Client: My target is a bacterial rhodanese domain-containing protein: MVARKTIDELLAQARAGLVRVGPHEARDAIRGGALLIDIRSESQRAADGIVPDAIWFARNVLEWRCDPSCEARDDRVGGLERRLIVMCDAGYQSSLGAATLQQLGFASATDLVGGFQAWRAAGLQVAALVETSETR
The starting binder is a 65-residue minibinder: NNEEEMKQKTIRKFKEFIEELKEEGASEENIQLATDVLEFAIKENFSFMKVFFLFKDIKEYIESQ

Structure prediction before any mutation:
Amino acid sequence: MVARKTIDELLAQARAGLVRVGPHEARDAIRGGALLIDIRSESQRAADGIVPDAIWFARNVLEWRCDPSCEARDDRVGGLERRLIVMCDAGYQSSLGAATLQQLGFASATDLVGGFQAWRAAGLQVAALVETSETR
Amino acid sequence: NNEEEMKQKTIRKFKEFIEELKEEGASEENIQLATDVLEFAIKENFSFMKVFFLFKDIKEYIESQ
């Protein structure tokens, strides 16, 4: 019989291998070459804005956009040694994503405590999602 | 309604947690993180689930250090 785990146990397991960062630590890491990956939905980005230096991979495609073996991989991700910081909206699902990225070989992958909302709450730079309107 | 009551209960717990941090001499960085998030969540009138997730995530992070 396979014993089930609770979501709290899965999060604890995922986080055991992560060196999670708060907003100011994340900003400093980005300045030092880490990549912030926004995994929020398009509607969340449209409603609340974005972090200008982040790239966007929605949660449902994150692994395929990062895995070096995938045709859909985005070259901006860089090599396996790069520090990837996963950012969800409120800091709950990003730990699962980051742990999976470590399984793909990104040994330094982690996530942002409190997600985008903690970043905003800290007063760090955000921008409106730009749809590239010529009249704007 | 029930969701609003759950939200207000979570906010009270979050405020109590911040006061505990201050009383226990937690780092200024951790106190500021928790405070900024709670104040922002109230100001922006976040949903119950968003307040719940933020509180749970920040509390676990701070307590795990």
What is the site like?

Consultant: The binder's second and third helices cover a nonpolar patch including target P23, V113, A118 and A121, bordered by charged residues such as R15, R20, D89 and R120. All structures and binding changes here are computed predictions, not measurements.

Client: The first trial makes binder mutations E29Q, L33F, F40L and I58A. E29 has no stable contact, L33 meets target P23, F40 covers R120 and A121, and I58 grazes V113. Should I prioritize it?

Consultant: No, predicted binding falls. F33 adds target V113 and A118, and L40 adds Q117, but A58 loses its contact and binder Y61 leaves target R20. Those losses may outweigh the gains.

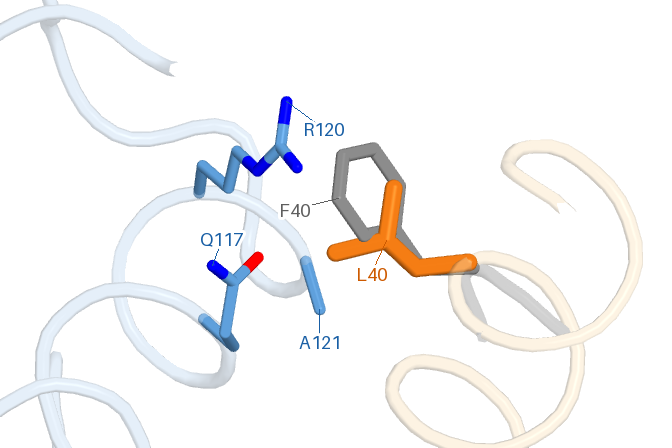
F40L beside target Q117, R120 and A121, with the old side chain gray, the new one orange and target residues blue. These views use one predicted model apiece and draw its polar contacts as dashes; some don't hold up in repeat predictions, and the text doesn't count them.

Client: Next come F46M, F53Y, D57Y and E60D. F46 touches target Q117 and F53 touches Y92. D57 forms salt bridges with R15 and R20 and hydrogen-bonds to G114's backbone, while E60 pairs with R15. The consequence, briefly?

Consultant: A steep predicted decline, with no reliable bound arrangement. Tyrosine may be too bulky for D57's place, though the other mutations could contribute.

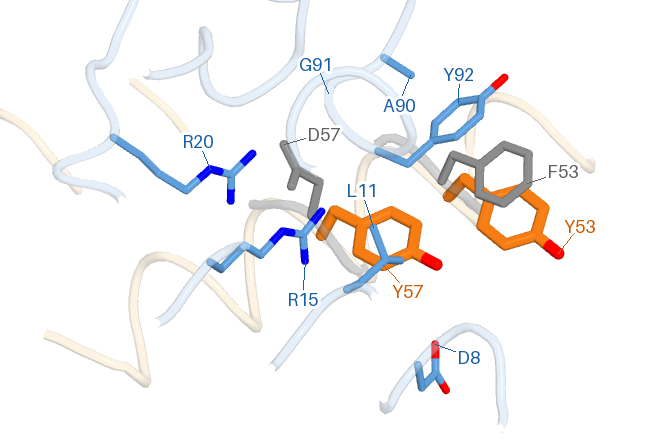
D57Y and F53Y near target R15, R20 and Y92.

Client: How do F40Y, F46I, L54M and Y61E affect recognition? F40 and F46 line the target's Q117 to A121 stretch, L54 rests against A90, G114 and Q117, and Y61 against R20 and V113.

Consultant: Modelled recognition suffers badly, and the binder finds no convincing placement. Reshaping so many packing residues together probably spoils the fit.

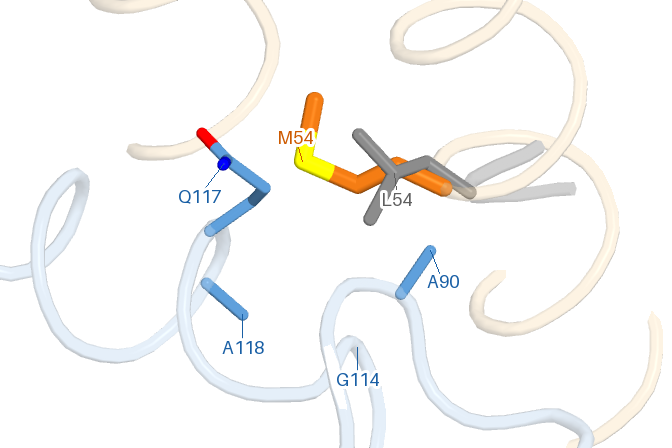
L54M among target A90, G114, Q117 and A118.

Client: Take F52E, D57E and I58A. F52 has no lasting contact, D57 bridges target R15 and R20, and I58 brushes V113. Affinity-enhancing or reducing?

Consultant: Expected to be reducing. E57 keeps both bridges, but binder K50 leaves target Q117, and A58 touches nothing. Removing two large hydrophobic side chains might destabilize the binder.

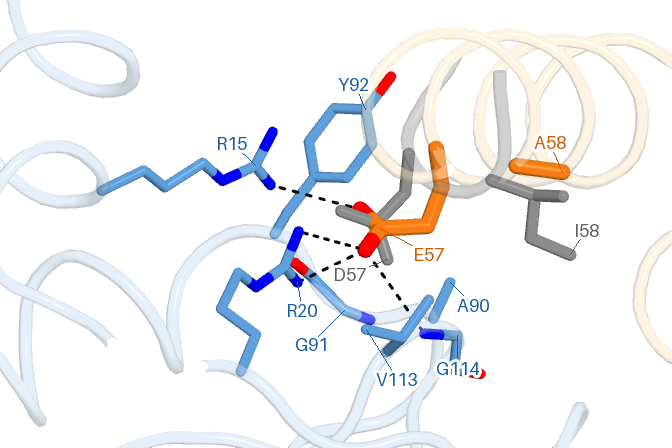
D57E and I58A near target R15, R20 and V113.

Client: Do F46L, F53Y, K56E and D57N beat the current lead? The old residues engage target Q117, Y92, D8 and the R15/R20 pair, respectively.

Consultant: No, they're predicted to be on par. The salt bridges at binder positions 56 and 57 disappear, but N57 hydrogen-bonds to target R20 and G91, and Y53's backbone to Y92. Binder K50 swaps target D89 for D48. The new bonds may offset the losses.

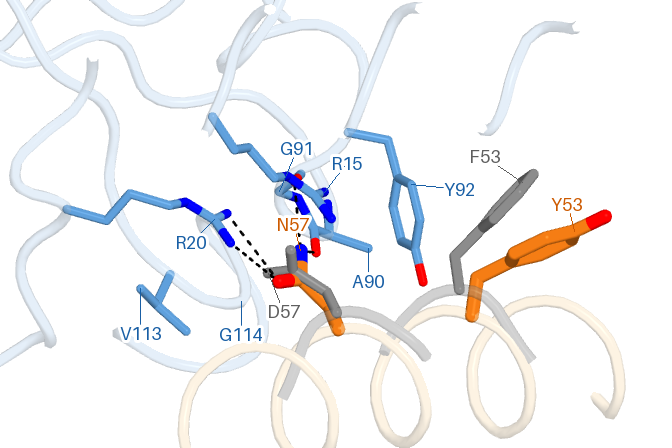
D57N and F53Y near target R20, G91 and Y92.

Client: Should I prioritize S27K, F46L and S47K? Of these loop residues, only F46 has a steady partner, target Q117.

Consultant: No, computed binding drops. L46 loses that contact and neither lysine gains one. Added positive charge may suit this arginine-rich site poorly, but the contacts explain little.

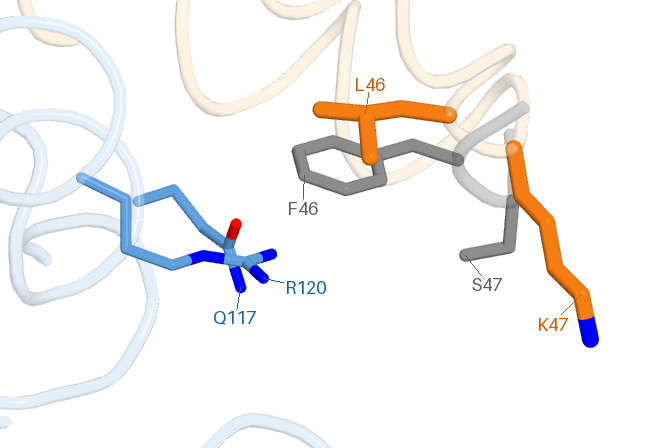
F46L and S47K near target Q117 and R120.

Client: Now V37P, F46L, D57G and E60D. V37 meets target A118, F46 meets Q117, and both acids pair with R15, D57 also with R20. What changes in binding?

Consultant: Essentially nothing, by prediction. The acids' bridges vanish, while P37 shifts to target A121, the backbones of binder F53 and G57 bond to target Y92, and binder K50 reaches target D48. These may compensate, so D57's charge appears dispensable in some combinations.

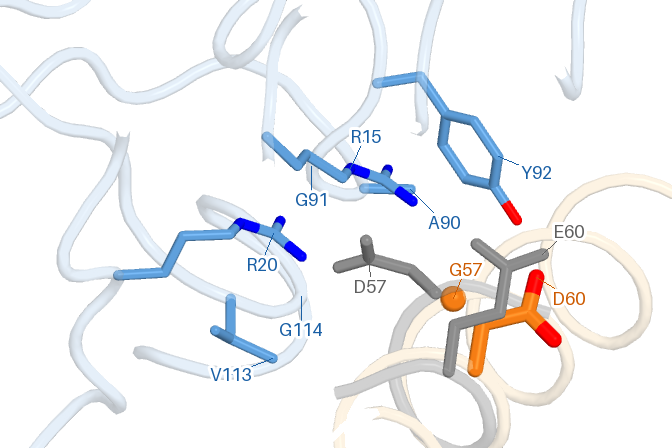
D57G and E60D near target R15, R20 and Y92.

Client: What about recognition with F40S, S47D, D57E and I58V? F40 covers target R120 and A121, S47 has no partner, D57 holds R15 and R20, and I58 skims V113.

Consultant: Predicted recognition suffers. E57 retains its bridges, but S40 reaches only target A121, V58 has no contact, and binder Y61 loses target R20. Reduced packing is a plausible cause, although both trials with E57 also shrink I58, so those effects cannot be separated.

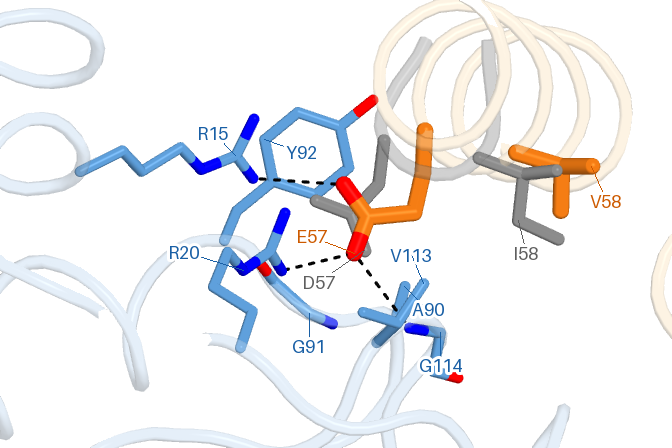
D57E and I58V near target R15, R20 and V113.

Client: L33M alone replaces the leucine against target P23. Does it enhance or reduce affinity?

Consultant: It is expected to do neither. M33 keeps target P23 and adds V113, perhaps too small a gain to repay immobilizing a flexible side chain.

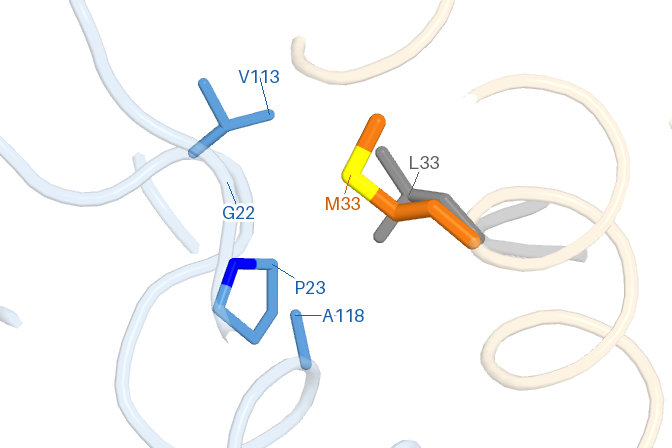
L33M beside target P23, V113 and A118.

Client: Consider F40L, L54V, D57L and E60Q. F40 lies over target R120 and A121, L54 over A90, G114 and Q117, and the acids face R15 and R20. Is this a better binder than the current lead?

Consultant: No, it's predicted to be far poorer, without a trustworthy complex. Shortening L54 while neutralizing both acids may remove packing and charge pairing together.

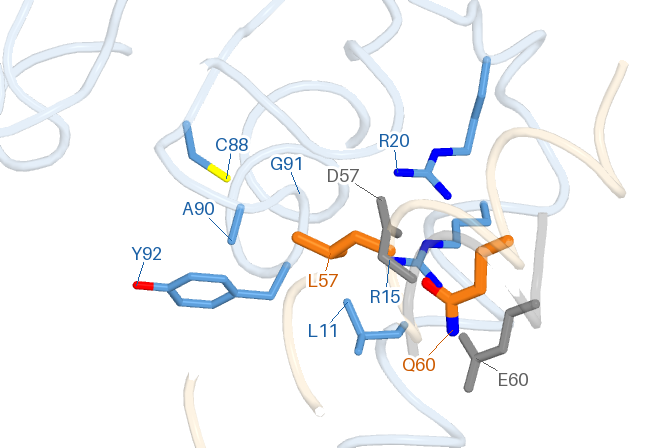
D57L and E60Q, laid onto the earlier design's pose, near target R15 and R20.

Client: E60K alone changes a salt-bridge partner of target R15. Should I prioritize it?

Consultant: No, modelled binding falls. K60 has no stable contact, and new backbone bonds from binder F53 and D57 to target Y92 don't compensate. Since D60 loses the bridge in a trial that holds level, repulsion from the arginine may be part of the cost.

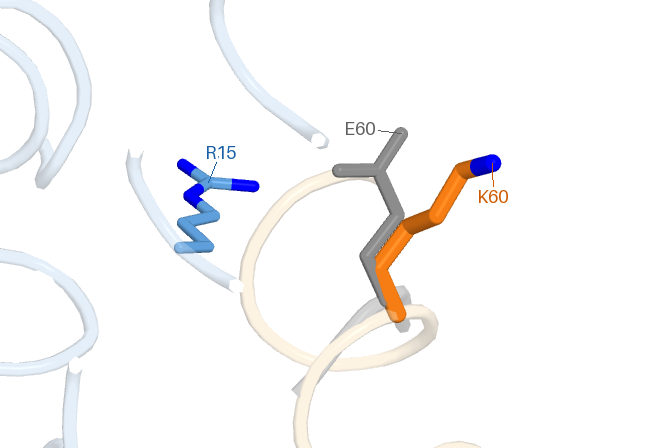
E60K beside target R15.

Client: K50R replaces the lysine that pairs with target D89 and touches Q117. In a word?

Consultant: Improvement, as predicted. R50 keeps both contacts and adds a salt bridge to target D48, despite approaching the positive R120. Its broad guanidinium group probably spans two carboxylates better than lysine can. This becomes the current lead.

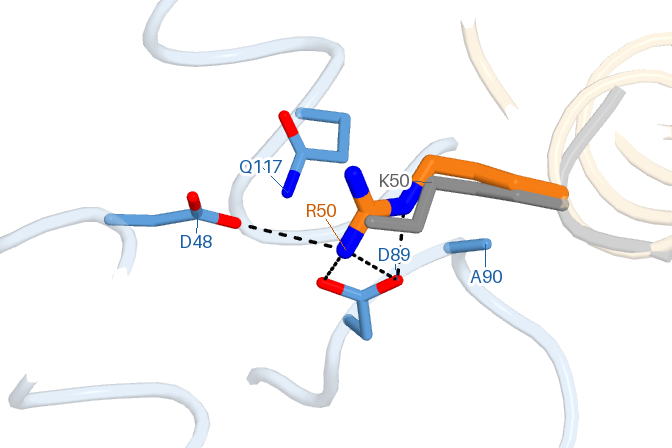
K50R with target D48, D89 and Q117.

Client: How does recognition respond to F40H, F46L and F52L on top of that? F40 sits against target R120 and A121, F46 against Q117, and F52 has no partner.

Consultant: Computed recognition improves, and all three are carried forward. H40 keeps the packing and hydrogen-bonds to target Q117, which L46 also touches. Binder R50 leaves target Q117 and moves away from R120. A ring that can hydrogen-bond plausibly suits this polar edge, but no trial isolates it.

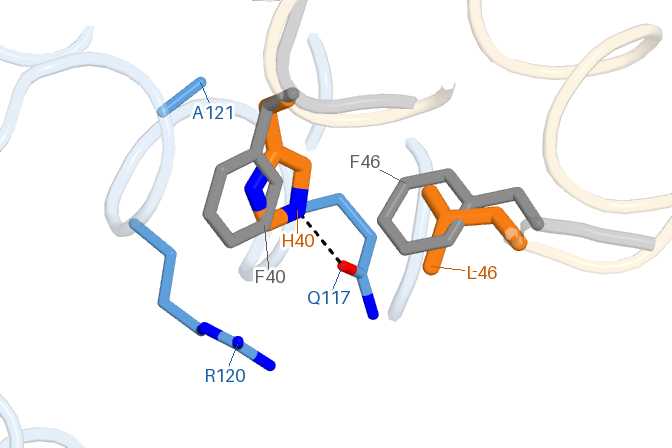
F40H and F46L beside target Q117, R120 and A121.

Client: Then L33I, E44M and E60K. L33 touches target P23, E44 grazes R120, and E60 now bridges both R15 and R20. Enhancing or reducing?

Consultant: Expected to be strongly reducing. I33 loses target P23, M44 still only grazes R120, and K60 just brushes R15. Charge reversal probably hurts again, perhaps compounded by the lost packing.

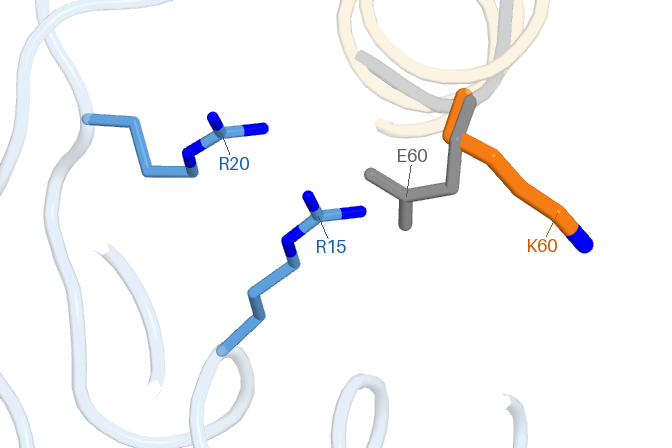
E60K near target R15 and R20.

Client: Do L33F, K43E, F48E and M49E outdo the current lead? Only L33 has a steady contact, with target P23.

Consultant: Yes, this is predicted to be the better binder and takes the lead. F33 spreads across target P23, V113 and A118. The glutamates make no stable contacts, though their charge may complement the site's arginines. L33F also appears in the unfavorable first trial, so it cannot take sole credit.

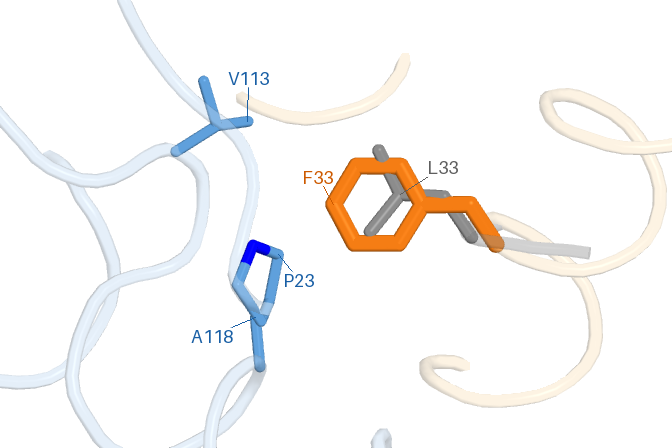
L33F with target P23, V113 and A118.

Client: Should I prioritize F33P, L46V and D57S? F33 covers that same patch, L46 touches target Q117, and D57 bridges R15 and R20.

Consultant: No, predicted binding falls sharply, leaving no dependable binding mode. Proline removes the ring and may distort the helix, while serine cannot form salt bridges.

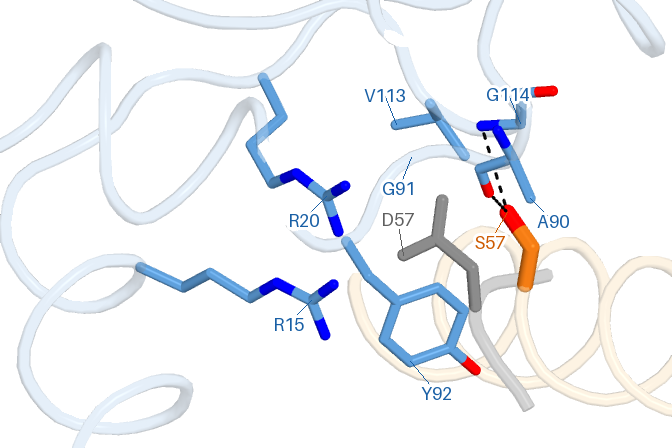
D57S near target R15, R20 and G114.

Client: And V37I, R50Y, E60Y and Y61M? V37 meets target A118, R50 bridges D48 and D89, E60 bridges R15 and R20, and Y61 lies against R20 and V113. The short answer?

Consultant: A large modelled decline, with no credible docked structure. Losing both sets of salt bridges is a likely contributor.

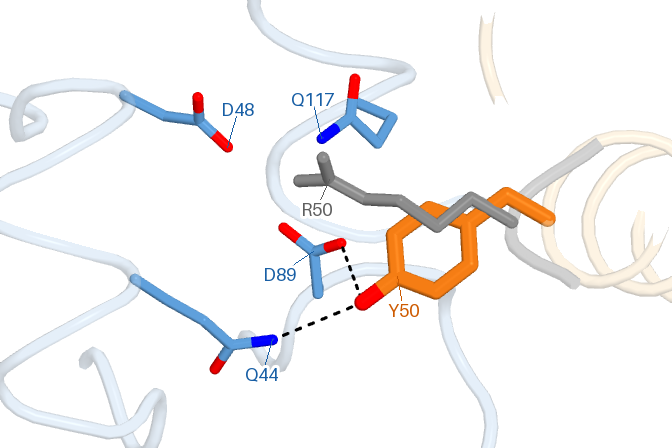
R50Y near target D48 and D89.

Client: Which design comes out best?

Consultant: The one combining K50R, F40H, F46L, F52L, L33F, K43E, F48E and M49E. It is predicted to bind far better than the start, with a confidently modelled interface in which binder E44 also pairs with target R120.
Its sequence is: NNEEEMKQKTIRKFKEFIEELKEEGASEENIQFATDVLEHAIEENLSEERVLFLFKDIKEYIESQ

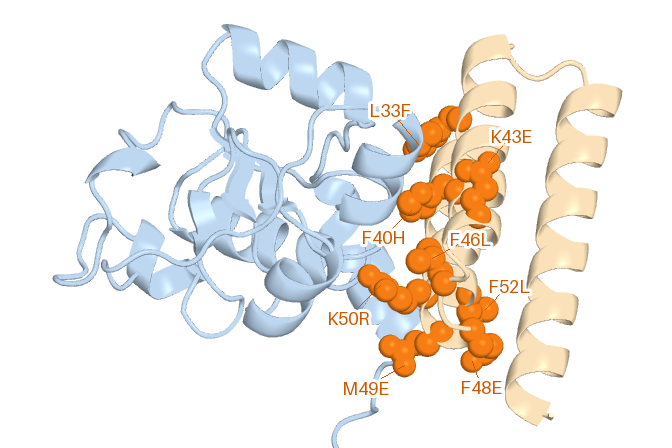
The final complex, with the target pale blue, the binder pale orange and side chains that differ from the start as orange spheres.

Client: So what does this target want from a binder?

Consultant: The predictions favor arginine at binder position 50, bridging target D48 and D89, and acids at 57 and 60 facing R15 and R20, although smaller or neutral residues there are sometimes tolerated. Between these charges, the best design packs binder F33, V37, F53, L54 and Y61 against the target's nonpolar surfaces, with H40 bonding to target Q117.

They disfavor lysine at binder position 60. With less certainty, because the mutations come in groups, they also argue against bulky hydrophobic residues at 57, proline or isoleucine at 33, shrinking I58, and replacing L54 or Y61.